The target was an elongation factor EFG domain-containing protein from Vespula, possibly a single domain of it.

Target sequence: MKLLMRKGESIILEPIMNIEIVTMNEYSSSVLADLSQRRCEIQNVDTRGGNKVITAFVPLSNLLGYSTSLRSITSGNSTFTVEFSHYKAMESIFEEETIKRITGF

Starting nanobody, numbered sequentially along the chain rather than by an antibody scheme: QVQLVESGGGLVRTGGSLRLSCAASGSISSNYNFKWYRQAPGLQREWIATINPDGRAFYASSVEGRFTGSRENEETVYLYLNNLEPEDTAVYYCEVFNPDTWDSYWGQGTQVTVSS

Predicted starting complex, target first:
């Protein structure tokens, strides 16, 4: 999470990640459902042999525990990669306590 | 601000079909994503479809092959519900979100009831 400070207010920028998941065809619907609960934007679902390749944008804060969840819903039949895509602006906040809660620092 | 109105719900017998629509108004653009969800009484909201700006649609396995999503234009999407079963009974919601800010807007929902 990134903070911008100006004029006594803070604007929180949340990292939006580009995630690519490769899983077997039979697990793709479960992966898509899980990503949707994580407030994702599904970018593409492609088929390569017996696998689905799913790409999506997802907020970094919504990827907590994702490796474990993905392993569970696919019975370990998946891989994924994550890279930074862009920031999104959150509502301006004027309370330092809210910033500490969100950032964990 | 974006406003969404779902319509097309109703009562239908098992095996029947419905067309749901989601009409957006306000500050919407061609790059916004539309998603369909449903919620049966006492259950969590379930994602069922995503319709991308280019018109491609992606479905939950529970509805794949029976439901078809389409995008008529920047402001209107449809969800065609075919071979309906009693388990499809739910309030169906449309979500649209701005991919630049990740803000979401929701409709009030439309009731679909499938009788045996």
């Amino acid at each position: 999470m990134k903070l911008l400070m100006r004029k006594g207010e803070s604007i929180i920028l949340e990292p939006i990640m580009n995630i690519e998941i490769v899983t077997m065809n039979e697990y793709s619907s479960s992966v898509l459902a899980d990503l949707s609960q994580r407030r994702c934007e599904i970018q593409n679902v492609d088929t390569r042999g017996g696998n689905k390749v799913i790409t999506a944008f997802v907020p970094l804060s919504n990827l907590l525990g994702y490796s474990t969840s993905l392993r569970s819903i696919t019975s370990g039949n998946s891989t994924f990669t994550v890279e930074f895509s862009h920031y999104k602006a959150m509502e301006s906040i004027f309370e330092e306590e809210t910033i500490k809660r969100i950032t964990g620092f | 601000q974006v406003q969404l109105v779902e319509s097309g719900g109703g009562l239908v017998r098992t095996g029947g079909s419905l067309r749901l629509s989601c009409a957006a108004s306000g500050s919407i653009s061609s790059n916004y994503n539309f998603k369909w969800y449903r919620q049966a009484p006492g259950l969590q909201r379930e994602w069922i479809a995503t319709i991308n700006p280019d018109g491609r649609a992606f479905y939950a396995s529970s509805v794949e092959g029976r439901f078809t999503g389409s995008r008529e234009n920047e402001e209107t999407v449809y969800l065609y519900l075919n071979n309906l079963e009693p388990e499809d009974t739910a309030v169906y919601y449309c979500e649209v979100f701005n991919p630049d800010t990740w803000d979401s807007y929701w409709g009030q929902g439309t009731q679909v009831t499938v009788s045996s």

Every structure, and every gain, loss or lack of change described here, was computed rather than measured.

The first mutant changed Phe58 to Ser in the binder's CDR2, and computed binding went down. Neither it nor the starting nanobody could be placed reliably on the target, so no specific contact accounted for the drop. Chemically, the mutation exchanged a broad hydrophobic ring for a small polar group. The starting sequence remained the template.

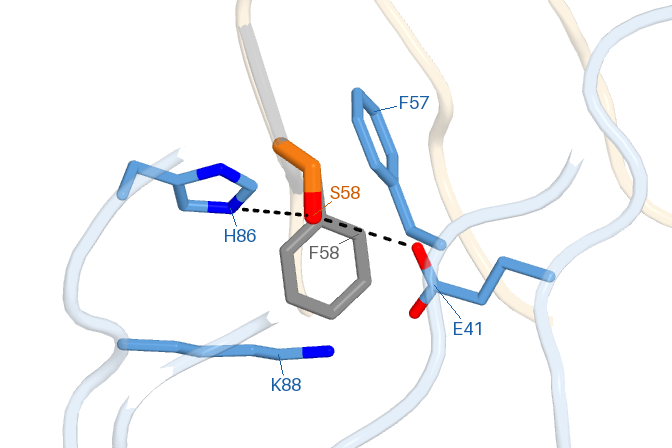
Phe58 to Ser near target Glu41, Phe57, His86 and Lys88, with the old binder laid onto the new pose and, as in all close-ups, the old side chain gray, the new one orange and target residues blue. Here and below, any dashes link polar atoms that lie close in one sampled model; the description keeps to bonds found in a majority of the models.

Three CDR2 mutations came together next: Asn52 to Ser, Arg56 to Asn and Tyr59 to Phe. This mutant scored below the template. It shortened two polar side chains and gave up a positive charge and a ring hydroxyl, but its position on the target was uncertain, and the loss could not be assigned to any one change.

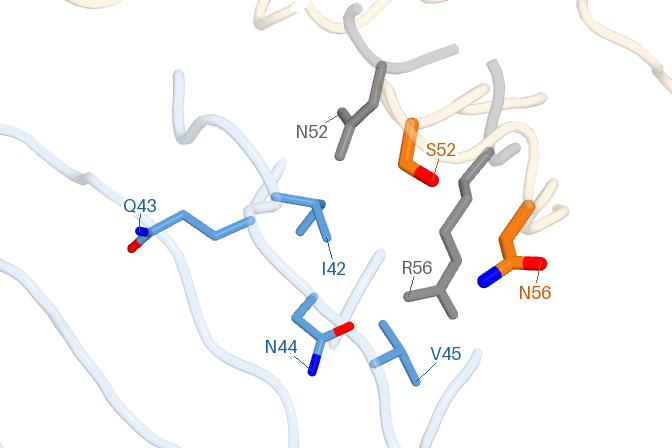
Arg56 to Asn and Asn52 to Ser, with target Ile42, Gln43, Asn44 and Val45.

Phe58 to Glu was disfavored by the calculation. Again there was no trustworthy pose to read. A small neutral side chain and a longer acidic one had now both done worse than phenylalanine, which suggested that position 58 preferred something nonpolar.

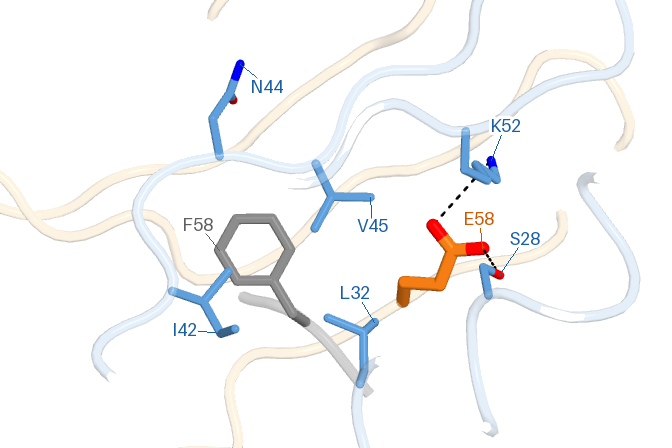
Phe58 to Glu, with target residues including Leu32, Ile42, Asn44 and Val45.

Phe58 to Leu, combined with Pro99 to Ala and Trp102 to Tyr in CDR3, was expected to hurt binding. The mutant had smaller hydrophobic or aromatic groups at 58 and 102 and a freer backbone at 99. It did not settle on the target, so the contacts offered no explanation.

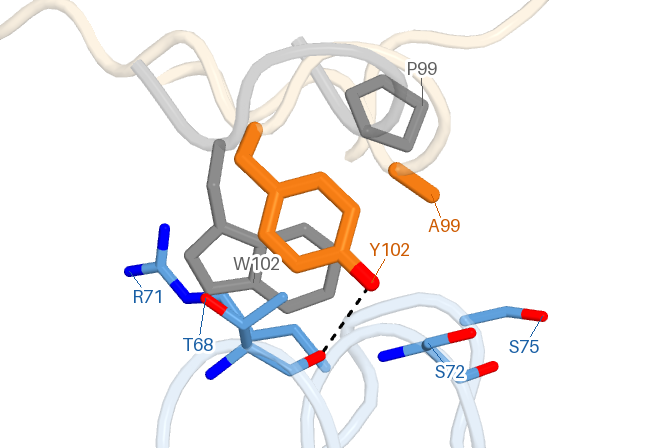
Trp102 to Tyr and Pro99 to Ala near target Thr68, Arg71, Ser72 and Ser75, with the old binder laid onto the new pose.

With Tyr59 to Phe alone, computed binding fell. Only the hydroxyl of this CDR2 residue had been removed. That group may have been useful to the binder, but with the docking still unresolved, no partner for it could be identified.

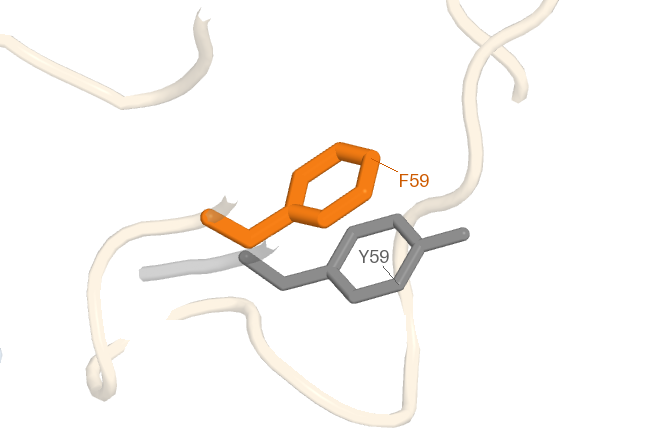
Tyr59 to Phe, with no target residue close enough to be drawn.

Phe58 to Leu, this time by itself, scored below the template. Leucine kept the hydrophobic character but lacked the size and flat face of the ring. Although the pose stayed uncertain, the results with serine, glutamate and leucine together implied that being nonpolar was not enough at this position.

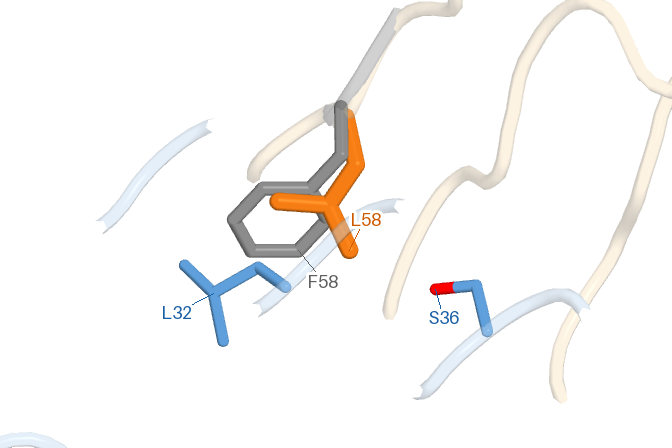
Phe58 to Leu near target Leu32 and Ser36, with the old binder laid onto the new pose.

A mutant carrying Phe58 to Leu, Pro99 to Leu and Trp102 to Ser was disfavored. It removed two aromatic side chains and produced no dependable complex. Since Leu58 had already been unfavorable alone, little could be learned about the two CDR3 mutations.

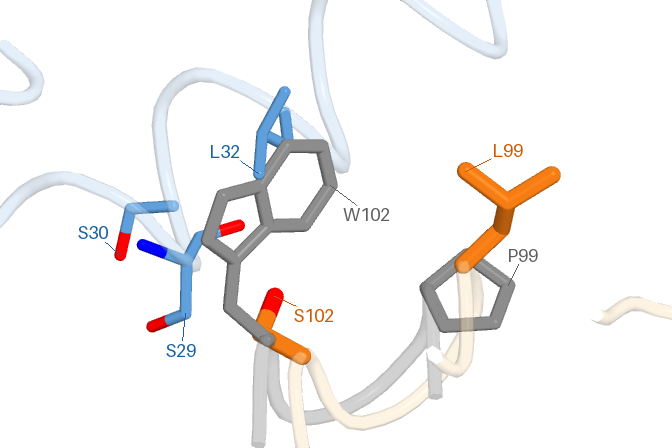
Trp102 to Ser and Pro99 to Leu near target Ser29, Ser30 and Leu32, with the old binder laid onto the new pose.

Pro99 to Thr in CDR3 raised computed binding. The nanobody now took up a well-defined position, with Thr99 resting against Glu41 on a target strand. In this arrangement binder Phe58 lay on target Ile42 and Val45, and binder Arg56 hydrogen-bonded to target Asn44 and the backbone of Gln43. Replacing proline freed the loop backbone and added a small polar side chain, either of which might have helped CDR3 fit beside the glutamate. This mutant became the template.

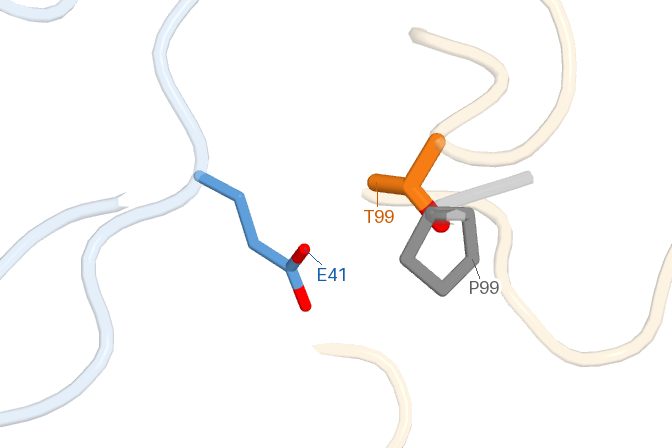
Pro99 to Thr, with target Glu41.

When Asn33 to Tyr in CDR1, Tyr59 to Met in CDR2 and Ser104 to Phe in CDR3 were introduced together, the modelled interface deteriorated sharply. The defined pose was lost. In the template, Asn33 and Ser104 had made no consistent contact, and Tyr59 had only grazed target Ser29. Large rings in place of two small polar residues may have crowded the interface, though the three mutations could not be separated.

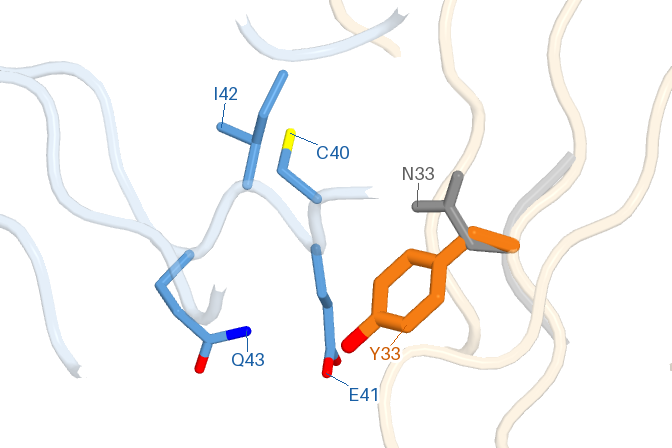
Asn33 to Tyr near target Cys40, Glu41, Ile42 and Gln43, with the mutant laid onto the earlier design's pose.

Thr99 to Val sent computed binding far down. Thr99 had sat against target Glu41, whereas the valine mutant could no longer be placed with any certainty. The two side chains have nearly the same shape, with a methyl in valine where threonine has a hydroxyl. Simply removing proline was therefore insufficient, and the hydroxyl seemed to matter. It plausibly suited the charged neighbor or steadied the loop, although no hydrogen bond from it to the target was seen.

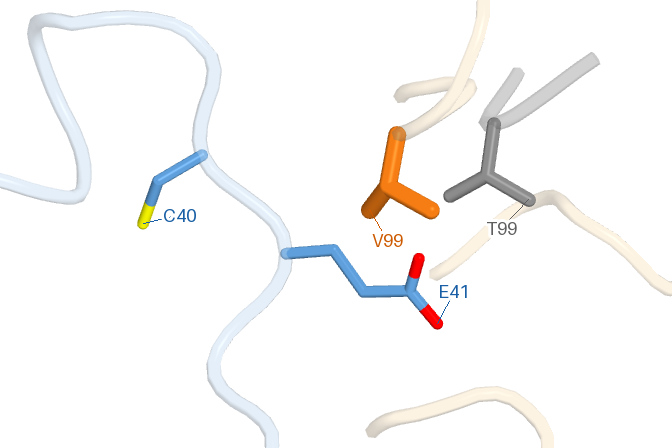
Thr99 to Val near target Cys40 and Glu41, with the mutant laid onto the earlier design's pose.

Arg56 to Tyr in CDR2, with Asp103 to Leu and Ser104 to Thr in CDR3, was strongly disfavored. The complex again became ill-defined. Of the three original residues, only Arg56 had engaged the target consistently, through its hydrogen bonds to Asn44 and the Gln43 backbone. That made it the natural suspect, but an effect of the other two on the CDR3 loop could not be excluded.

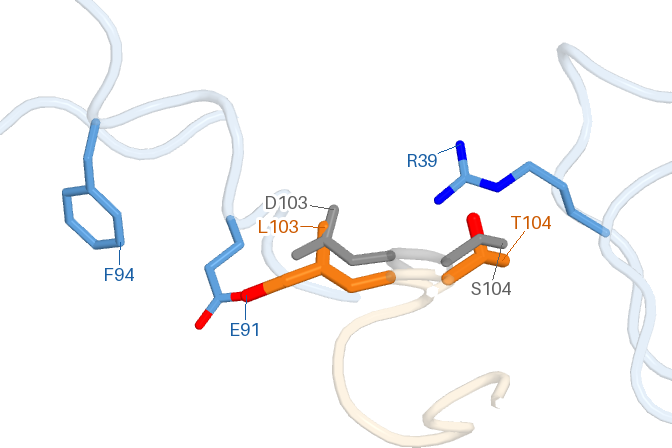
Asp103 to Leu and Ser104 to Thr, with target Arg39, Glu91 and Phe94.

Phe58 to Leu, now on the Thr99 template, was expected to hurt. The phenylalanine had covered target Ile42 and Val45, and with leucine the pose became unreliable. A broad ring probably spanned these two hydrophobic strand residues better than a branched chain could, in keeping with every earlier replacement at 58.

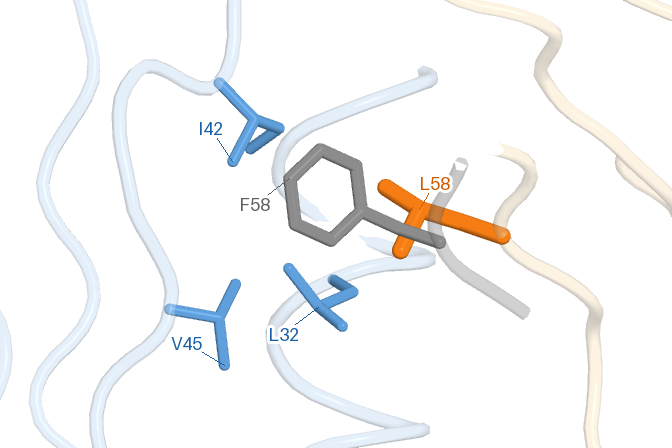
Phe58 to Leu, with target Leu32, Ile42 and Val45.

The single mutation Arg56 to Phe scored far below the template. Phenylalanine has no side-chain donors to replace the arginine's hydrogen bonds to target Gln43 and Asn44, and the mutant found no clear place on the target. This isolated position 56 as sensitive and suggested that this polar stretch of strand was better served by a long, flexible donor than by an aromatic ring.

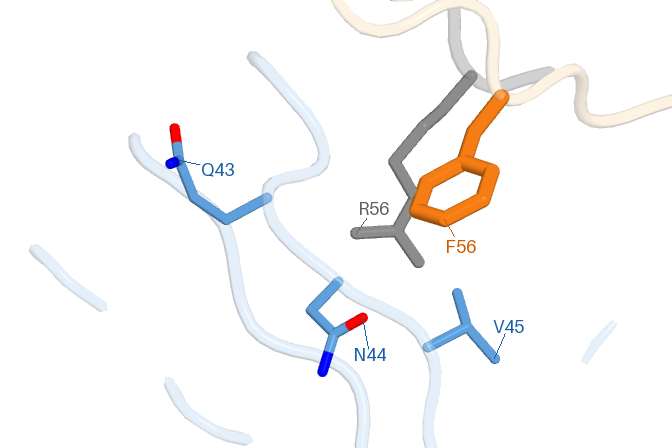
Arg56 to Phe, with target Gln43, Asn44 and Val45.

Computed binding declined with Tyr59 to Trp, Thr101 to Leu and Ser104 to Ala. Trp59 lost the tyrosine's slight contact with target Ser29. In CDR3, Leu101 brushed only target Ala89 where threonine had also reached Lys88, and Ala104 came just within reach of target Arg39. Elsewhere, binder Tyr37 gained a hydrogen bond to the backbone of target Ser36, while binder Trp102 stopped leaning on Arg39. The larger side chains had bought no firm contact of their own, and the template was kept.

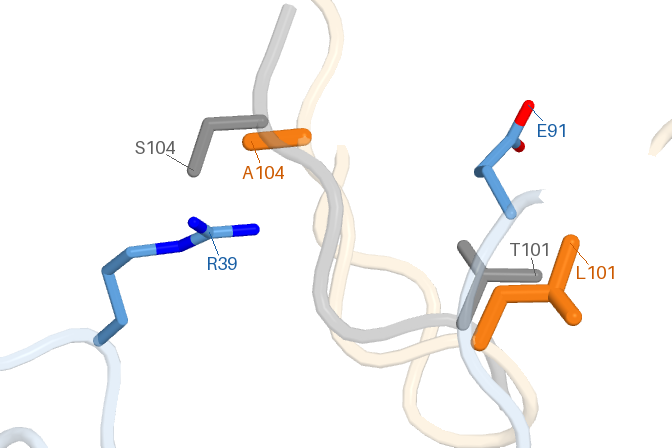
Thr101 to Leu and Ser104 to Ala, with target Arg39 and Glu91.

Asp100 to Tyr in CDR3 was favored by the calculation. The aspartate had made only glancing contact with target Lys88 and Ala89. Tyr100 formed a backbone-to-backbone hydrogen bond with Ala89 and lay against Ile99, Lys100 and Phe105 near the target's C-terminus. Binder Glu95 also gained a salt bridge with target Arg39, and binder Phe97 and Thr101 settled against target Glu41 and Ala89, respectively. The ring could reach nonpolar surface that a short carboxylate could not, and it appeared to seat the whole loop more closely. Tyr100 joined Thr99 in the template.

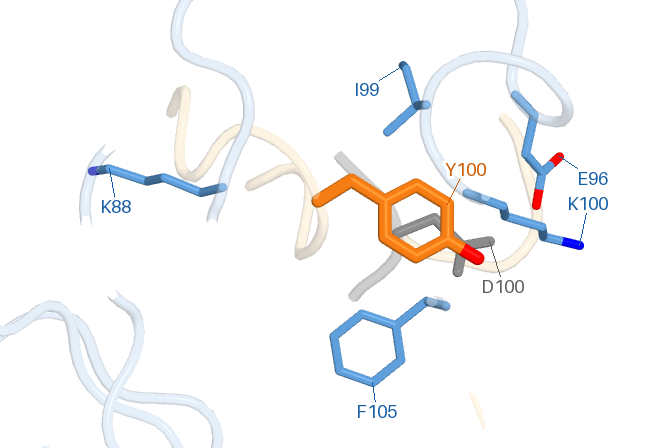
Asp100 to Tyr, with target Lys88, Glu96, Ile99, Lys100 and Phe105.

The modelled interface deteriorated with Thr50 to Trp in CDR2. Threonine had only skimmed target Ile42, while tryptophan pressed against Ser36, Cys40, Glu41 and Ile42, and binder Thr99 gained a backbone hydrogen bond to target Lys88. However, binder Lys35 lost its hydrogen bond to the target Cys40 backbone, the salt bridge from binder Glu95 to target Arg39 broke, and binder Phe97 left Glu41. The bulky indole seemed to have made its contacts by displacing more useful ones around it.

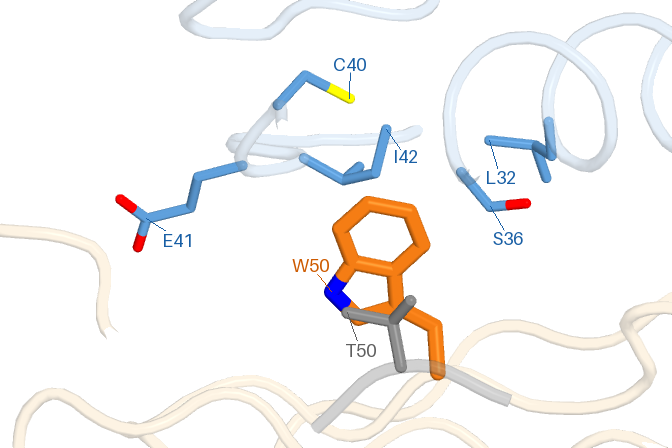
Thr50 to Trp, with target Leu32, Ser36, Cys40, Glu41 and Ile42.

Tyr59 to His scored below the template. The residue stayed peripheral, trading a faint contact with target Leu32 for one with Ser29. Binder Tyr100 gained side contact with target Ala89, but binder Phe58, Phe97 and Thr101 drew away from target Asn44, Glu41 and Ala89, respectively. Since phenylalanine had also been unfavorable here, the tyrosine may have worked indirectly by supporting the binder's own structure next to Phe58.

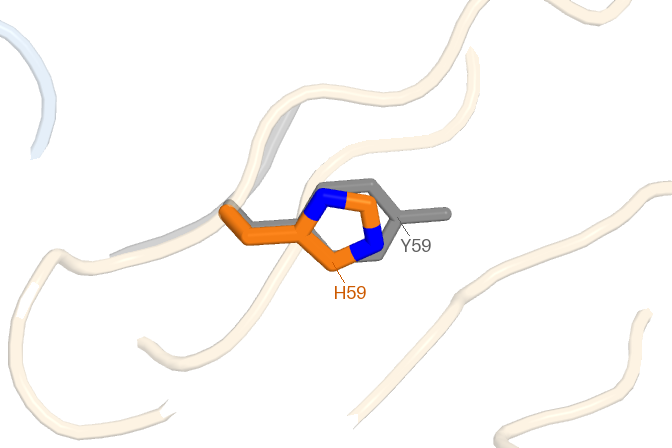
Tyr59 to His, with no target residue near enough to be drawn.

Arg56 to Gln, Phe97 to Trp and Tyr100 to Asp together lowered computed binding greatly. No reliable pose remained. The mutant shortened the residue that had hydrogen-bonded to the target Gln43 backbone, enlarged the ring beside target Glu41, and undid the favorable tyrosine at 100. Any of these could have contributed.

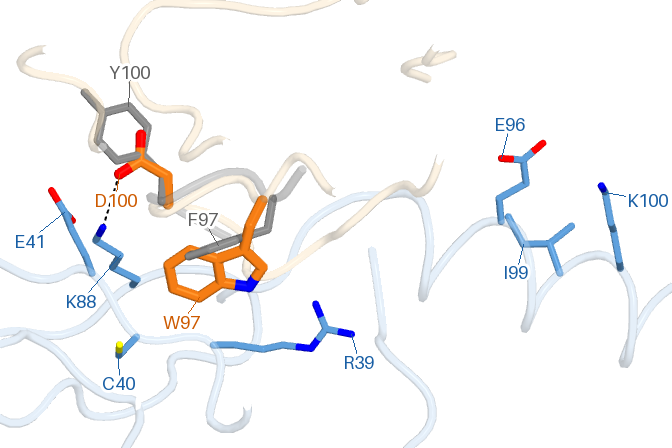
Tyr100 to Asp and Phe97 to Trp, with target residues including Arg39, Glu41, Lys88, Ile99 and Lys100.

With Asn33 to Asp in CDR1, Asp54 to Arg in CDR2 and Phe97 to Leu in CDR3, the modelled interface improved greatly. Asp33 sat firmly against target Glu41, which the asparagine had only grazed. Arg54 lightly touched target Gln43, where the aspartate had had no regular partner, and Leu97 lay on target Arg39 instead of Glu41. Binder Lys35, Pro53 and Trp102 gained contact with target Ser36, Glu41 and Cys40, respectively. Lost were the hydrogen bond from binder Arg56 to the Gln43 backbone, the Glu95 salt bridge and the contact of Thr101 with Ala89.

The smaller leucine may have let the binder close in around target Cys40 and Glu41, but none of the three mutations was tested alone. Charge did not readily explain the gain, since an aspartate now lay beside a glutamate and a salt bridge had gone. All three mutations were kept.

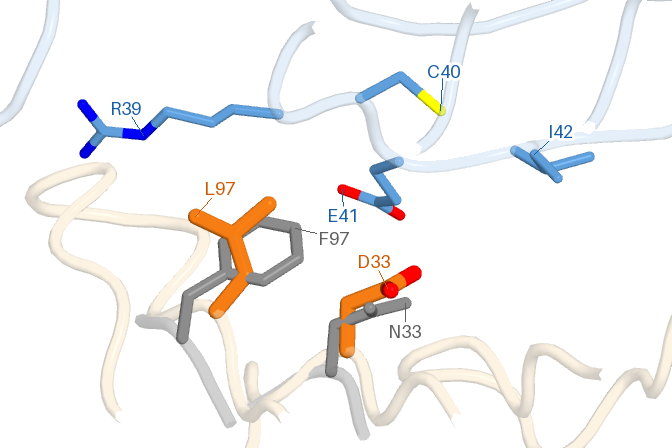
Phe97 to Leu and Asn33 to Asp, with target Arg39, Cys40, Glu41 and Ile42.

This last mutant was the best design overall. It carried Asp33, Arg54, Leu97, Thr99 and Tyr100, scored far above the starting nanobody, and had a confidently predicted interface.

Final sequence: QVQLVESGGGLVRTGGSLRLSCAASGSISSNYDFKWYRQAPGLQREWIATINPRGRAFYASSVEGRFTGSRENEETVYLYLNNLEPEDTAVYYCEVLNTYTWDSYWGQGTQVTVSS

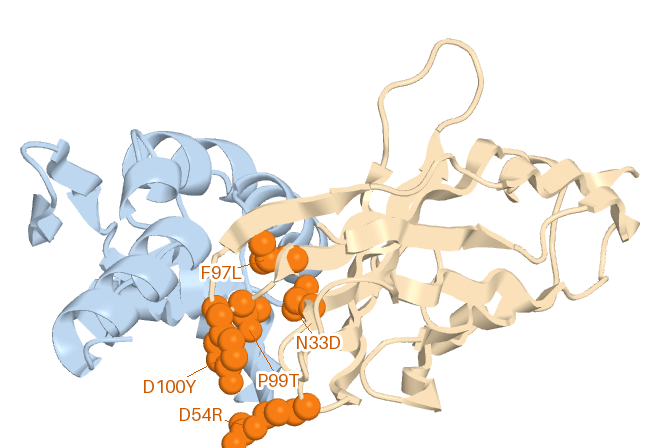
The whole final complex, with the target pale blue, the binder pale orange and the side chains that differ from the start shown as orange spheres.

Taken together, the predictions favored a binder built around the target's loop and strand from Arg39 to Val45. Along the strand, they favored an aromatic Phe58 over target Ile42, Asn44 and Val45, a long donor, Arg56, toward Asn44, and a small Thr50 beside Ile42. Binder Lys35 and Asn52 supplied hydrogen bonds to the backbone of target Cys40 and Ile42. Target Glu41 was surrounded by the compact binder residues Asp33, Pro53 and Thr99, with threonine preferred to proline or valine at 99. Leu97 lay on target Arg39, though it, Asp33 and Arg54 were supported only as a set.

Two tryptophans, never varied alone, provided broad contact. Framework Trp47 covered the target helix at Leu32, Ala33 and Ser36, near a backbone hydrogen bond from binder Ser61 to target Ser29. Trp102 of CDR3 lay among target Ile16, Cys40, Glu41, Phe57, Pro59 and Lys88. Tyrosine was favored over aspartate at binder position 100, although in the final model its steady contact was the backbone hydrogen bond to target Ala89 rather than the earlier ring contacts.

The calculations disfavored replacing the ring at 58, putting an aromatic residue at 56, removing the hydroxyl at 99, altering Tyr59 and forcing tryptophan into position 50. Extra bulk was not predicted to help when it cost the contacts around it.